Interviewer: A glutamate juts from a helix of our target, a UspA domain-containing protein from Pseudomonadota, with small alanines and greasy side chains close by. We approach it with a 78-residue minibinder.

The target: MSKLILVPVDGSEHSQKAIEFAADWAKTHDGKLHLLHVPEPMTGDEVLVMGGASLTLHATREELEEAGNAILAAAVDVAKSTGQEHVETSLVIGDPAHKIVAKADELNADMIVLGTRGLGEWKSLMLGSVSHKVMQLAHCSCVTVR

The starting binder: MTAEEKLDLVLASPENRRALSRLFARHFGPYLAALQGPAFRGFDPEDPDALEKYAAASPRSAEGYRWFKRVVRRKLAQ

Modelled complex:
């Protein structure tokens, strides 16, 4: 029975390395990839001011889906460039760590492959906040890739 | 006033440009980082010229900024 590898992706260099590792592993073990992107729902609305009026801006679900699909398309290209042919994708809006674990449980994933850091994380040798939380919550093996 | 005219007015204000830059970085930056990661790493949303500097970094960054402006224009039309 072939293994199912869940790879959360966010477009960062670290998520690209995670995809490459998982795709190479899947190729050699006749495994399958599931690439998952979890955009967070809009928080911290921004306010524009025009002449004495104000307009509150937020990202709509449709806009988050459009942006997320571009991220997933790029991730699929990375996976295919390493020769992996069996790639599925999901886009789920919500809290990344909890949605990643929920997707792994839903798919009965054998492994979650994570980048060590995501977009906007610049500090140190520590794991990024999403990866750290996934490792605490997951019910299957997790691998972190630098 | 048309959505395009509203966009021009919005972009004339440094504070509005910063608000747009913060929105861009929070929710749309992942999209554009997937297209060109290095240009996005230097992005400072508190610089009122951040989006224009980003757009100038490459043809893909320019395309991403045009897309973001369309998103904003659509919101202004409502």
């Amino acid at each position: 029975m072939s293994k199912l590898i869940l790879v959360p992706v966010d477009g960062s260099e670290h998520s690209q390395k995670a995809i490459e590792f998982a795709a190479d592993w899947a190729k050699t073990h006749d495994g399958k990839l599931h690439l998952l992107h979890v955009p967070e729902p809009m928080t911290g609305d921004e306010v524009l001011v025009m002449g004495g009026a104000s307009l509150t801006l937020h990202a709509t679900r449709e806009e988050l889906e459009e942006a997320g699909n571009a991220i997933l398309a790029a991730a699929v290209d990375v996976a295919k460039s390493t020769g992996q042919e069996h790639v599925e994708t999901s886009l789920v809006i919500g809290d990344p760590a909890h949605k990643i674990v929920a997707k792994a449980d839903e798919l009965n994933a054998d492994m979650i492959v994570l980048g060590t850091r995501g977009l906007g994380e610049w500090k140190s040798l520590m794991l990024g906040s999403v990866s750290h939380k996934v490792m605490q919550l997951a019910h299957c093996s997790c691998v972190t890739v630098r | 006033m048309t959505a395009e005219e509203k966009l021009d007015l919005v972009l004339a204000s440094p504070e509005n440009r910063r608000a747009l830059s913060r929105l861009f970085a929070r929710h749309f930056g992942p999209y554009l980082a997937a297209l060109q990661g290095p240009a996005f790493r230097g992005f400072d949303p508190e610089d009122p010229d951040a989006l224009e500097k980003y757009a100038a970094a490459s043809p893909r960054s320019a395309e991403g900024y045009r897309w973001f402006k369309r998103v904003v224009r659509r919101k202004l039309a409502q």

Designer: Every structure and outcome we discuss is computed, not measured. At the outset, the binder has no reliably placed position on the target.

Interviewer: Each step is compared with the working design, the best so far. Where does V71L, in binder helix 4, rank?

Designer: About level in predicted binding. The longer leucine rests against that target glutamate, E63, but the contact brings no clear benefit, so valine stays.

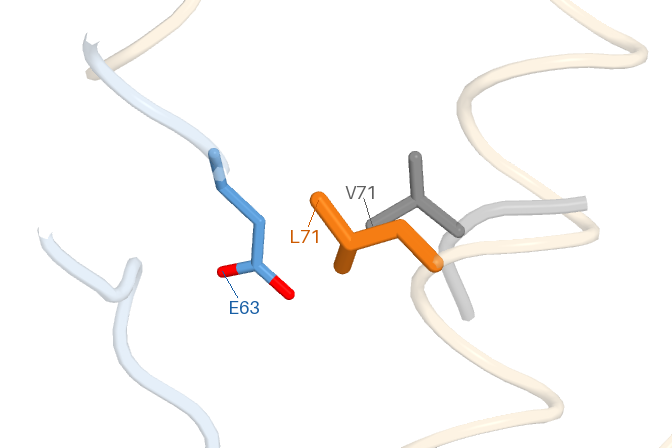
V71L near target E63, with the old side chain gray, the new one orange and target residues blue. Each close-up shows one of several predicted models, with close polar atoms joined by dashes; the description keeps to bonds found in a majority of the models.

Interviewer: Should N16R+H27F, in helix 2, count as a gain?

Designer: No, predicted binding falls. The pair adds a positive charge and replaces a polar ring with a greasy one. Neither version docks convincingly, so contacts can't explain the loss.

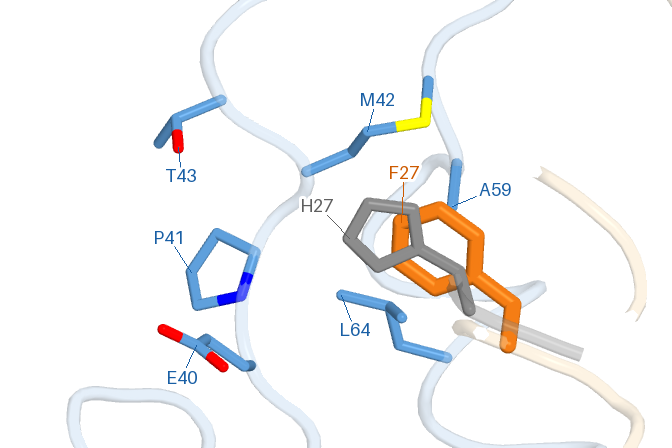
H27F with target M42, T43, A59 and L64.

Interviewer: Could F28W, on the same helix, weaken the interaction?

Designer: Unlikely; it is expected to stay similar. The binder's placement is uncertain with either ring, so we learn little and keep phenylalanine.

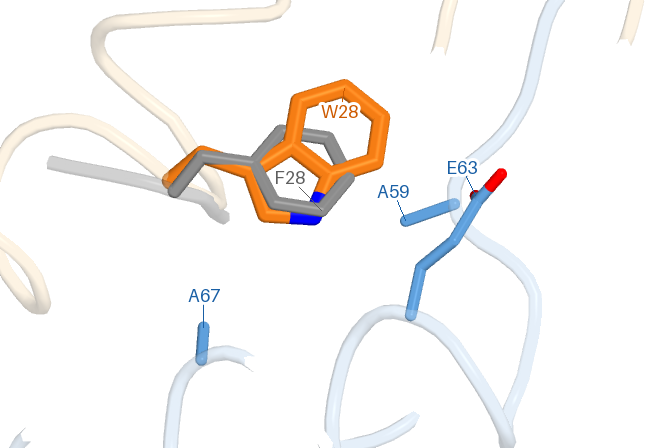
F28W with target A59, E63 and A67.

Interviewer: Does L35P, in the loop after helix 2, weaken it?

Designer: No, the modelled interaction tightens, and this becomes the working design. The binder now settles into a pose, though P35 only grazes target Q16. Proline restricts the backbone, so the benefit may come from the loop's shape.

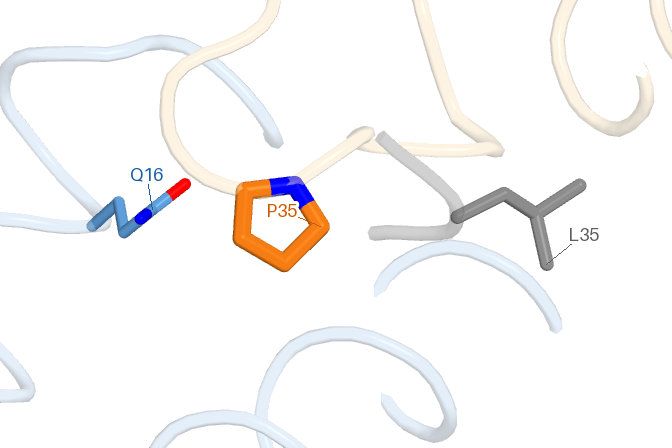
L35P beside target Q16, with the old binder laid onto the new pose.

Interviewer: How does F28Y+W67Y compare?

Designer: It ranks lower in predicted binding. Binder F28 lies against target A59, E63 and A67, while W67, in helix 4, touches and hydrogen-bonds to target E66. With two tyrosines, the pose becomes uncertain again. Either swap could be responsible.

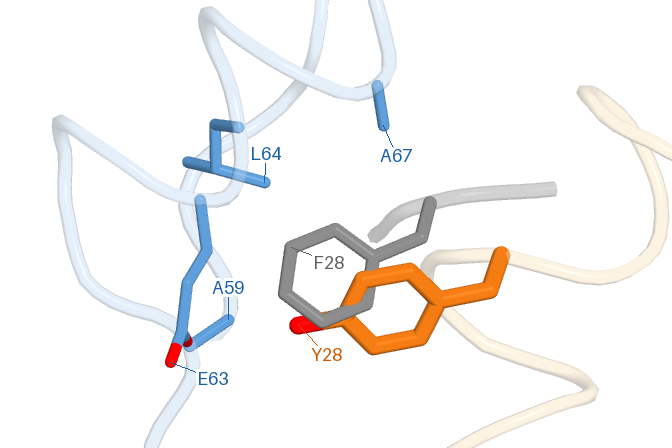
F28Y with target A59, E63, L64 and A67.

Interviewer: Is L23F, in helix 2, a gain?

Designer: Yes, a large predicted gain, and we keep it. Leucine reaches only target L57, whereas phenylalanine spreads across E46, L57, H58 and A59. The broad ring probably covers this patch more fully. The pose also shifts, bringing binder P30 onto target I71 and taking binder K75 off L57.

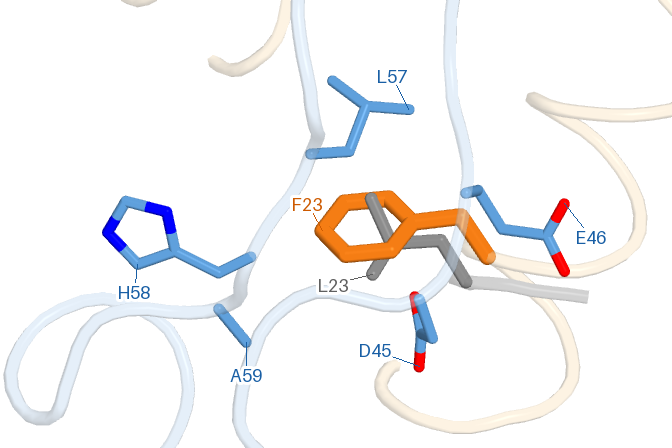
L23F with target E46, L57, H58 and A59.

Interviewer: Could K75R, in helix 4, cost anything?

Designer: Yes, it likely weakens binding. Both lysine and arginine hydrogen-bond to the backbone of target H58 and form a salt bridge with E63, so the contacts don't explain it. Keeping the charge seems not to be enough, and lysine stays.

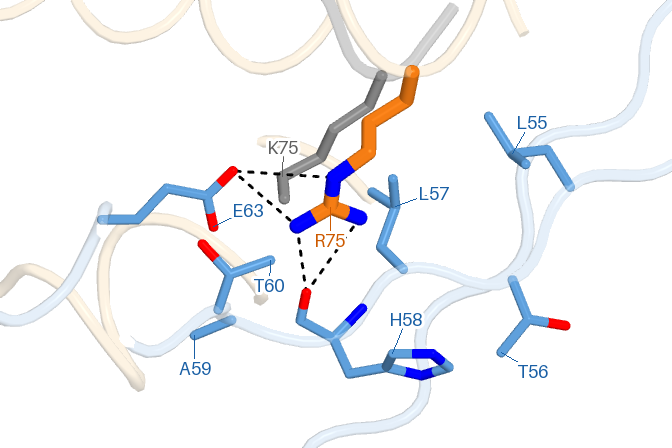
K75R with target L57, H58 and E63.

Interviewer: Does F28W weaken the interaction in this working design?

Designer: Yes, here it is predicted to. Tryptophan keeps phenylalanine's contacts with target E63 and A67 and adds A59, while binder Y31 replaces P30 against target I71. The bigger ring may nudge its helix out of place, a cost that could go unseen without a settled pose.

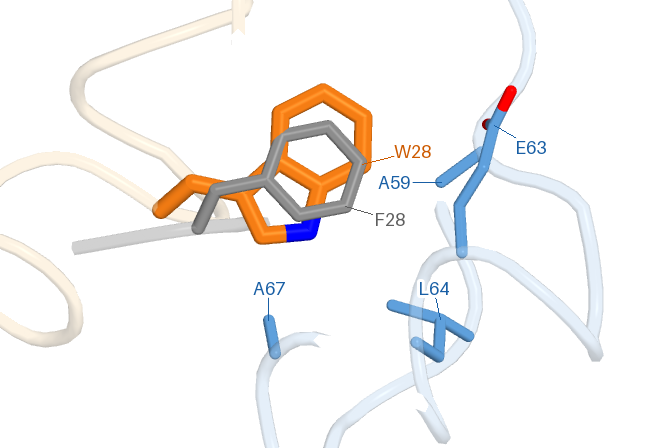
F28W with target A59, E63, L64 and A67.

Interviewer: Where does W67Y rank by itself?

Designer: Below the working design in the prediction. Tyrosine preserves the hydrogen bond to target E66 but loses tryptophan's packing there. Binder P30 gains target A67, but F23 comes off target E46 and F28 off E63. I infer that tryptophan's broad surface matters along with its hydrogen bond.

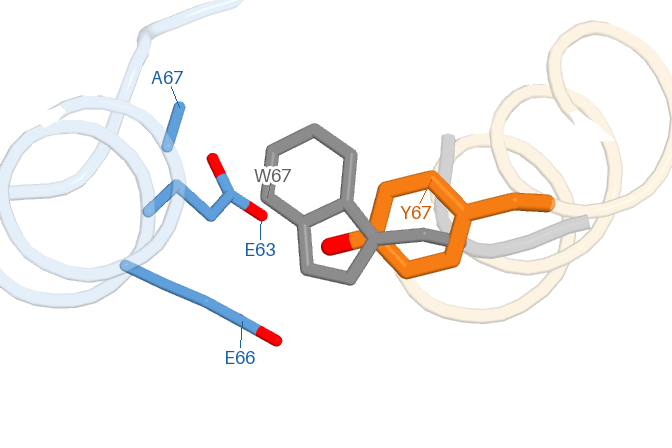
W67Y with target E63, E66 and A67.

Interviewer: Should V10M+K75E be considered a gain?

Designer: No, computed binding drops sharply. V10, in helix 1, sits against target L48 and M50, which methionine only skims. E75 still hydrogen-bonds to target H58, but the salt bridge with E63 is gone, and like charges now lie close. Binder N16 also loses target L48 and V49, and new contacts from helix 4 don't compensate. Charge reversal is a plausible cause, but the swaps can't be separated.

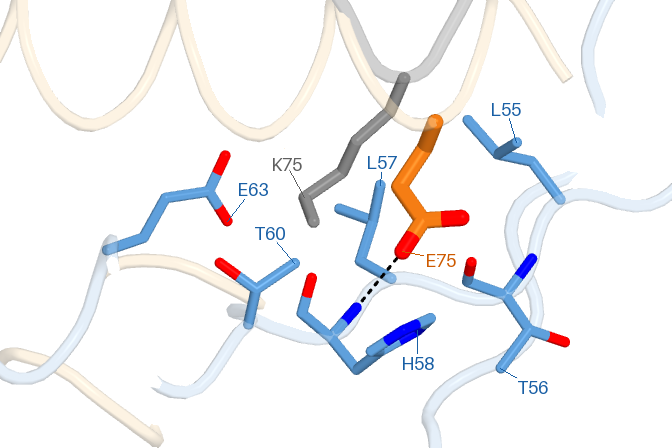
K75E with target L57, H58 and E63.

Interviewer: Could A33R+P35E weaken things?

Designer: Unlikely; predicted binding strengthens, and both swaps carry forward. At the end of helix 2, alanine's contact with target S12 gives way to an arginine salt bridge with target D10. P35 rests on target Q16 and A74, whereas E35 finds no lasting partner. Binder R26 and H27 also engage target G44. The salt bridge is a tempting explanation, but the credit belongs to the pair.

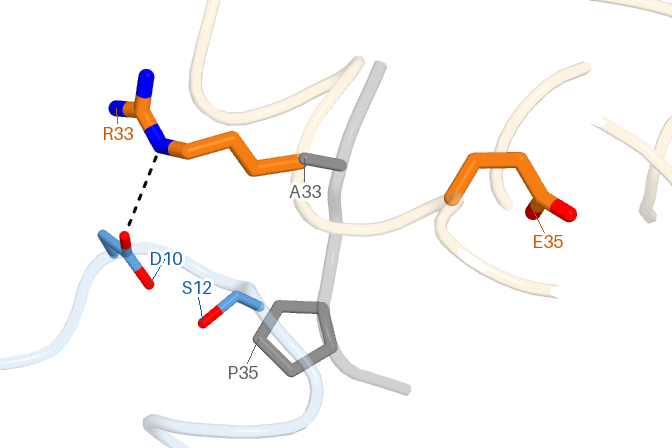
A33R+P35E with target D10 and S12, the old binder laid onto the new pose.

Interviewer: Does Y31F+W67F weaken the interaction?

Designer: Yes, severely in the model. Each ring loses its hydrogen-bonding group. F31, in helix 2, keeps target A67 and adds A70, but F67 loses both A67 and the hydrogen bond to target E66. Binder R26, H27 and F28 shed contacts too. That fits a need for tryptophan at 67, without clearing the other swap.

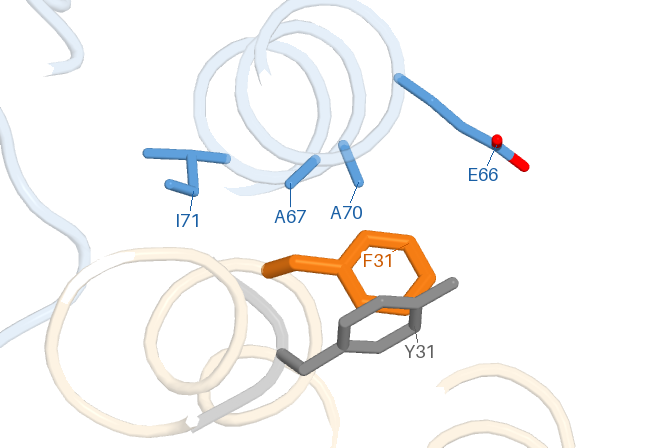
Y31F with target A67, A70 and I71, the old binder laid onto the new pose.

Interviewer: How should L9E, in helix 1, be ranked?

Designer: Level in predicted binding. Leucine just brushes target M50, while glutamate leans on it and hydrogen-bonds to the backbone of target G51. That bond may only repay the cost of taking a charge out of water. Leucine stays.

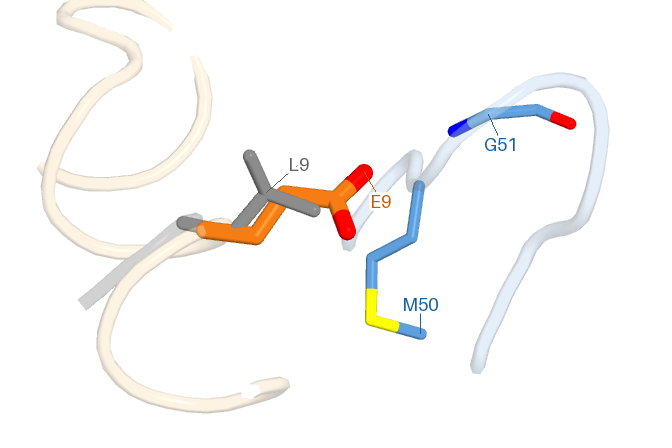
L9E with target M50 and G51.

Interviewer: Does F23M+Q36Y gain binding?

Designer: No, it is predicted to lose a great deal. Methionine retains target L57 and H58 but gives up E46 and A59. In the loop, Q36 touches target S12, while tyrosine reaches much further, hydrogen-bonding to G11 and Q16 and lying against I19, A74, A75 and V78. Meanwhile, binder R26 loses target M42, H27 its bond to G44, and R33 its salt bridge. Either swap may be the cause, but a richly connected new residue guarantees nothing.

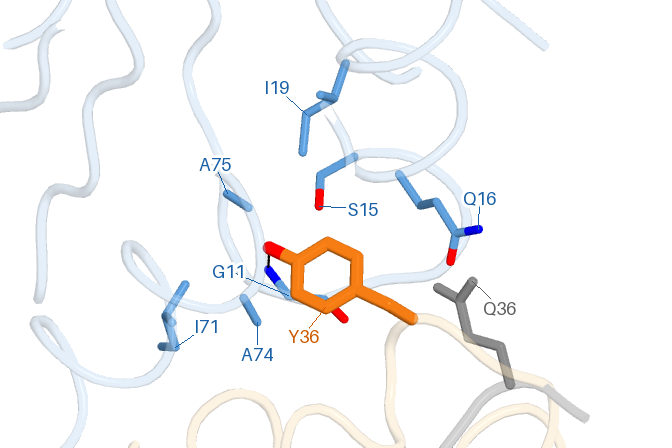
Q36Y with target G11, Q16, I19, A74 and A75, the old binder laid onto the new pose.

Interviewer: Could V72I, in helix 4, weaken the interaction?

Designer: Unlikely; the prediction hardly moves. Valine glances off target L48, and the slightly longer isoleucine meets L57. Either greasy side chain seems acceptable, so valine remains.

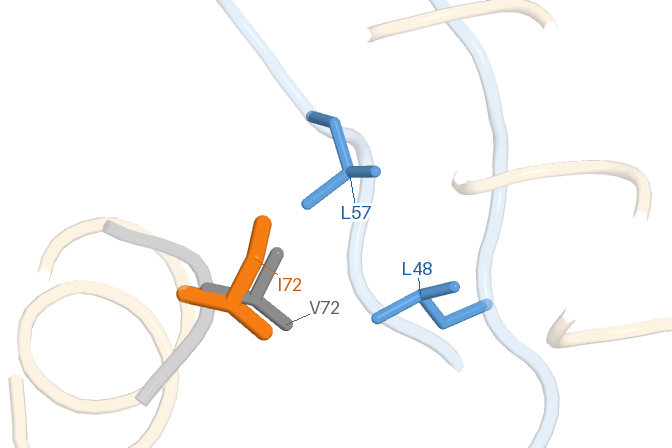
V72I with target L48 and L57.

Interviewer: Does Y31L+E35P weaken it?

Designer: No, the computed interaction tightens, and both swaps join the working design. Leucine keeps tyrosine's contact with target A67 and adds I71, a natural partner for a branched, greasy side chain. Proline rests on target E13, where the binder's glutamate has no stable contact. Both could help, though neither is isolated here.

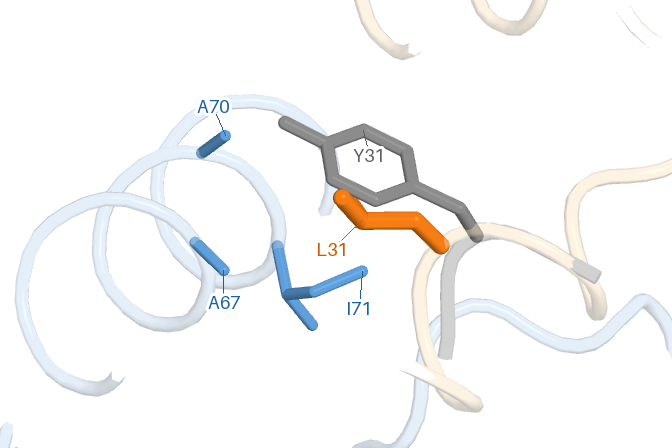
Y31L with target A67, A70 and I71.

Interviewer: Where does F28M rank?

Designer: Far below the working design in predicted binding. Phenylalanine spans target E63, L64 and A67, but methionine holds only E63. Binder W67 loses E63 as well, although H27 picks up target T43. Taken with the tryptophan result, this suggests a spot that suits a flat ring of phenylalanine's size.

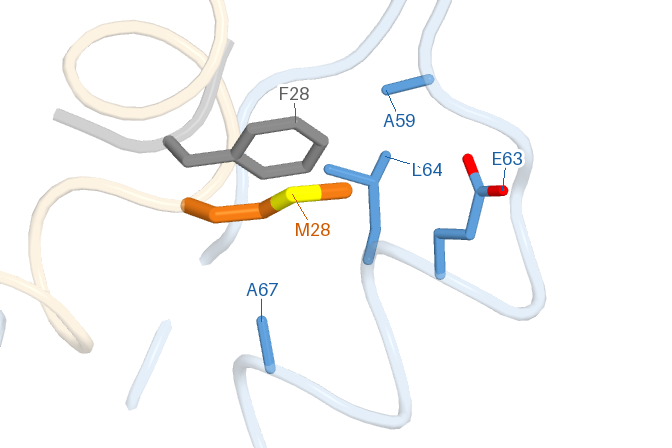
F28M with target A59, E63, L64 and A67.

Interviewer: Should W67K+K75Y count as a gain?

Designer: No, the predicted loss is large. It removes tryptophan's packing on target E63, E66 and A67, along with K75's salt bridge to E63, and the binder no longer docks reliably. Lysine at 67 might seem suited to those glutamates, but it doesn't rescue this pair.

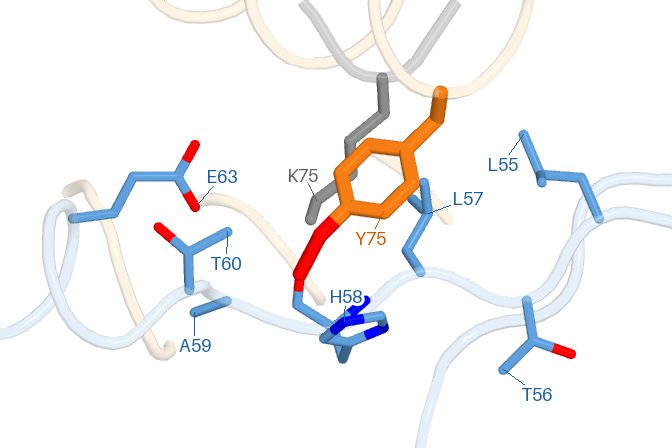
K75Y with target L57, H58 and E63.

Interviewer: Which design comes out best overall?

Designer: The one carrying L23F+Y31L+A33R+L35P. It ranks far above the start in predicted binding, with a confidently modelled interface.

Its sequence: MTAEEKLDLVLASPENRRALSRFFARHFGPLLRAPQGPAFRGFDPEDPDALEKYAAASPRSAEGYRWFKRVVRRKLAQ

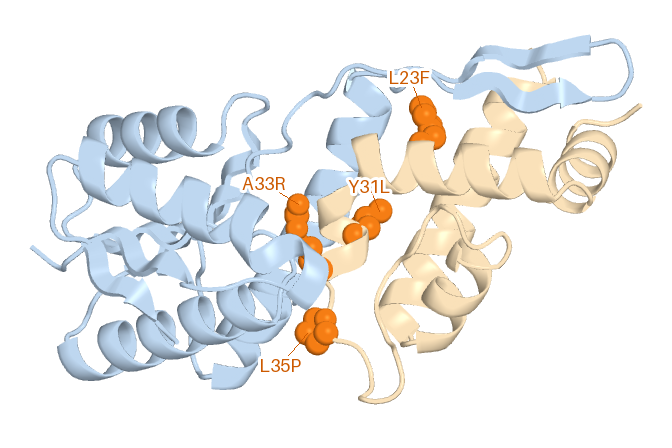
The final complex, with the target pale blue, the binder pale orange and side chains that differ from the start as orange spheres.

Interviewer: So what does this target want from a binder?

Designer: The predictions favor three well-fitted rings: binder F23 across target E46 and L57 through A59, F28 against target E63, L64 and A67, and W67 on that same helix, hydrogen-bonded to E66. Single swaps support each.

They favor positive charges facing the target's acids, especially lysine at 75, which joins E63 and the H58 backbone. Binder R22 and R26 pair with target E46, R74 with E66, and R60 with D77, though no step tests those directly.

Greasy binder residues V10, L20 and L76 cover the target strands around L48, M50 and L55, while N16 and H27 hydrogen-bond to the target's backbone. Proline is favored over leucine at binder position 35. L31 and R33 each arrive in a successful pair, and R33 ends up against target S12 and M126 without its D10 salt bridge.

The predictions argue against tryptophan or methionine at 28, a smaller ring at 67, and even arginine at 75. They also give no reason to chase extra contacts for their own sake, since those at binder positions 9 and 72 leave expected binding about where it is.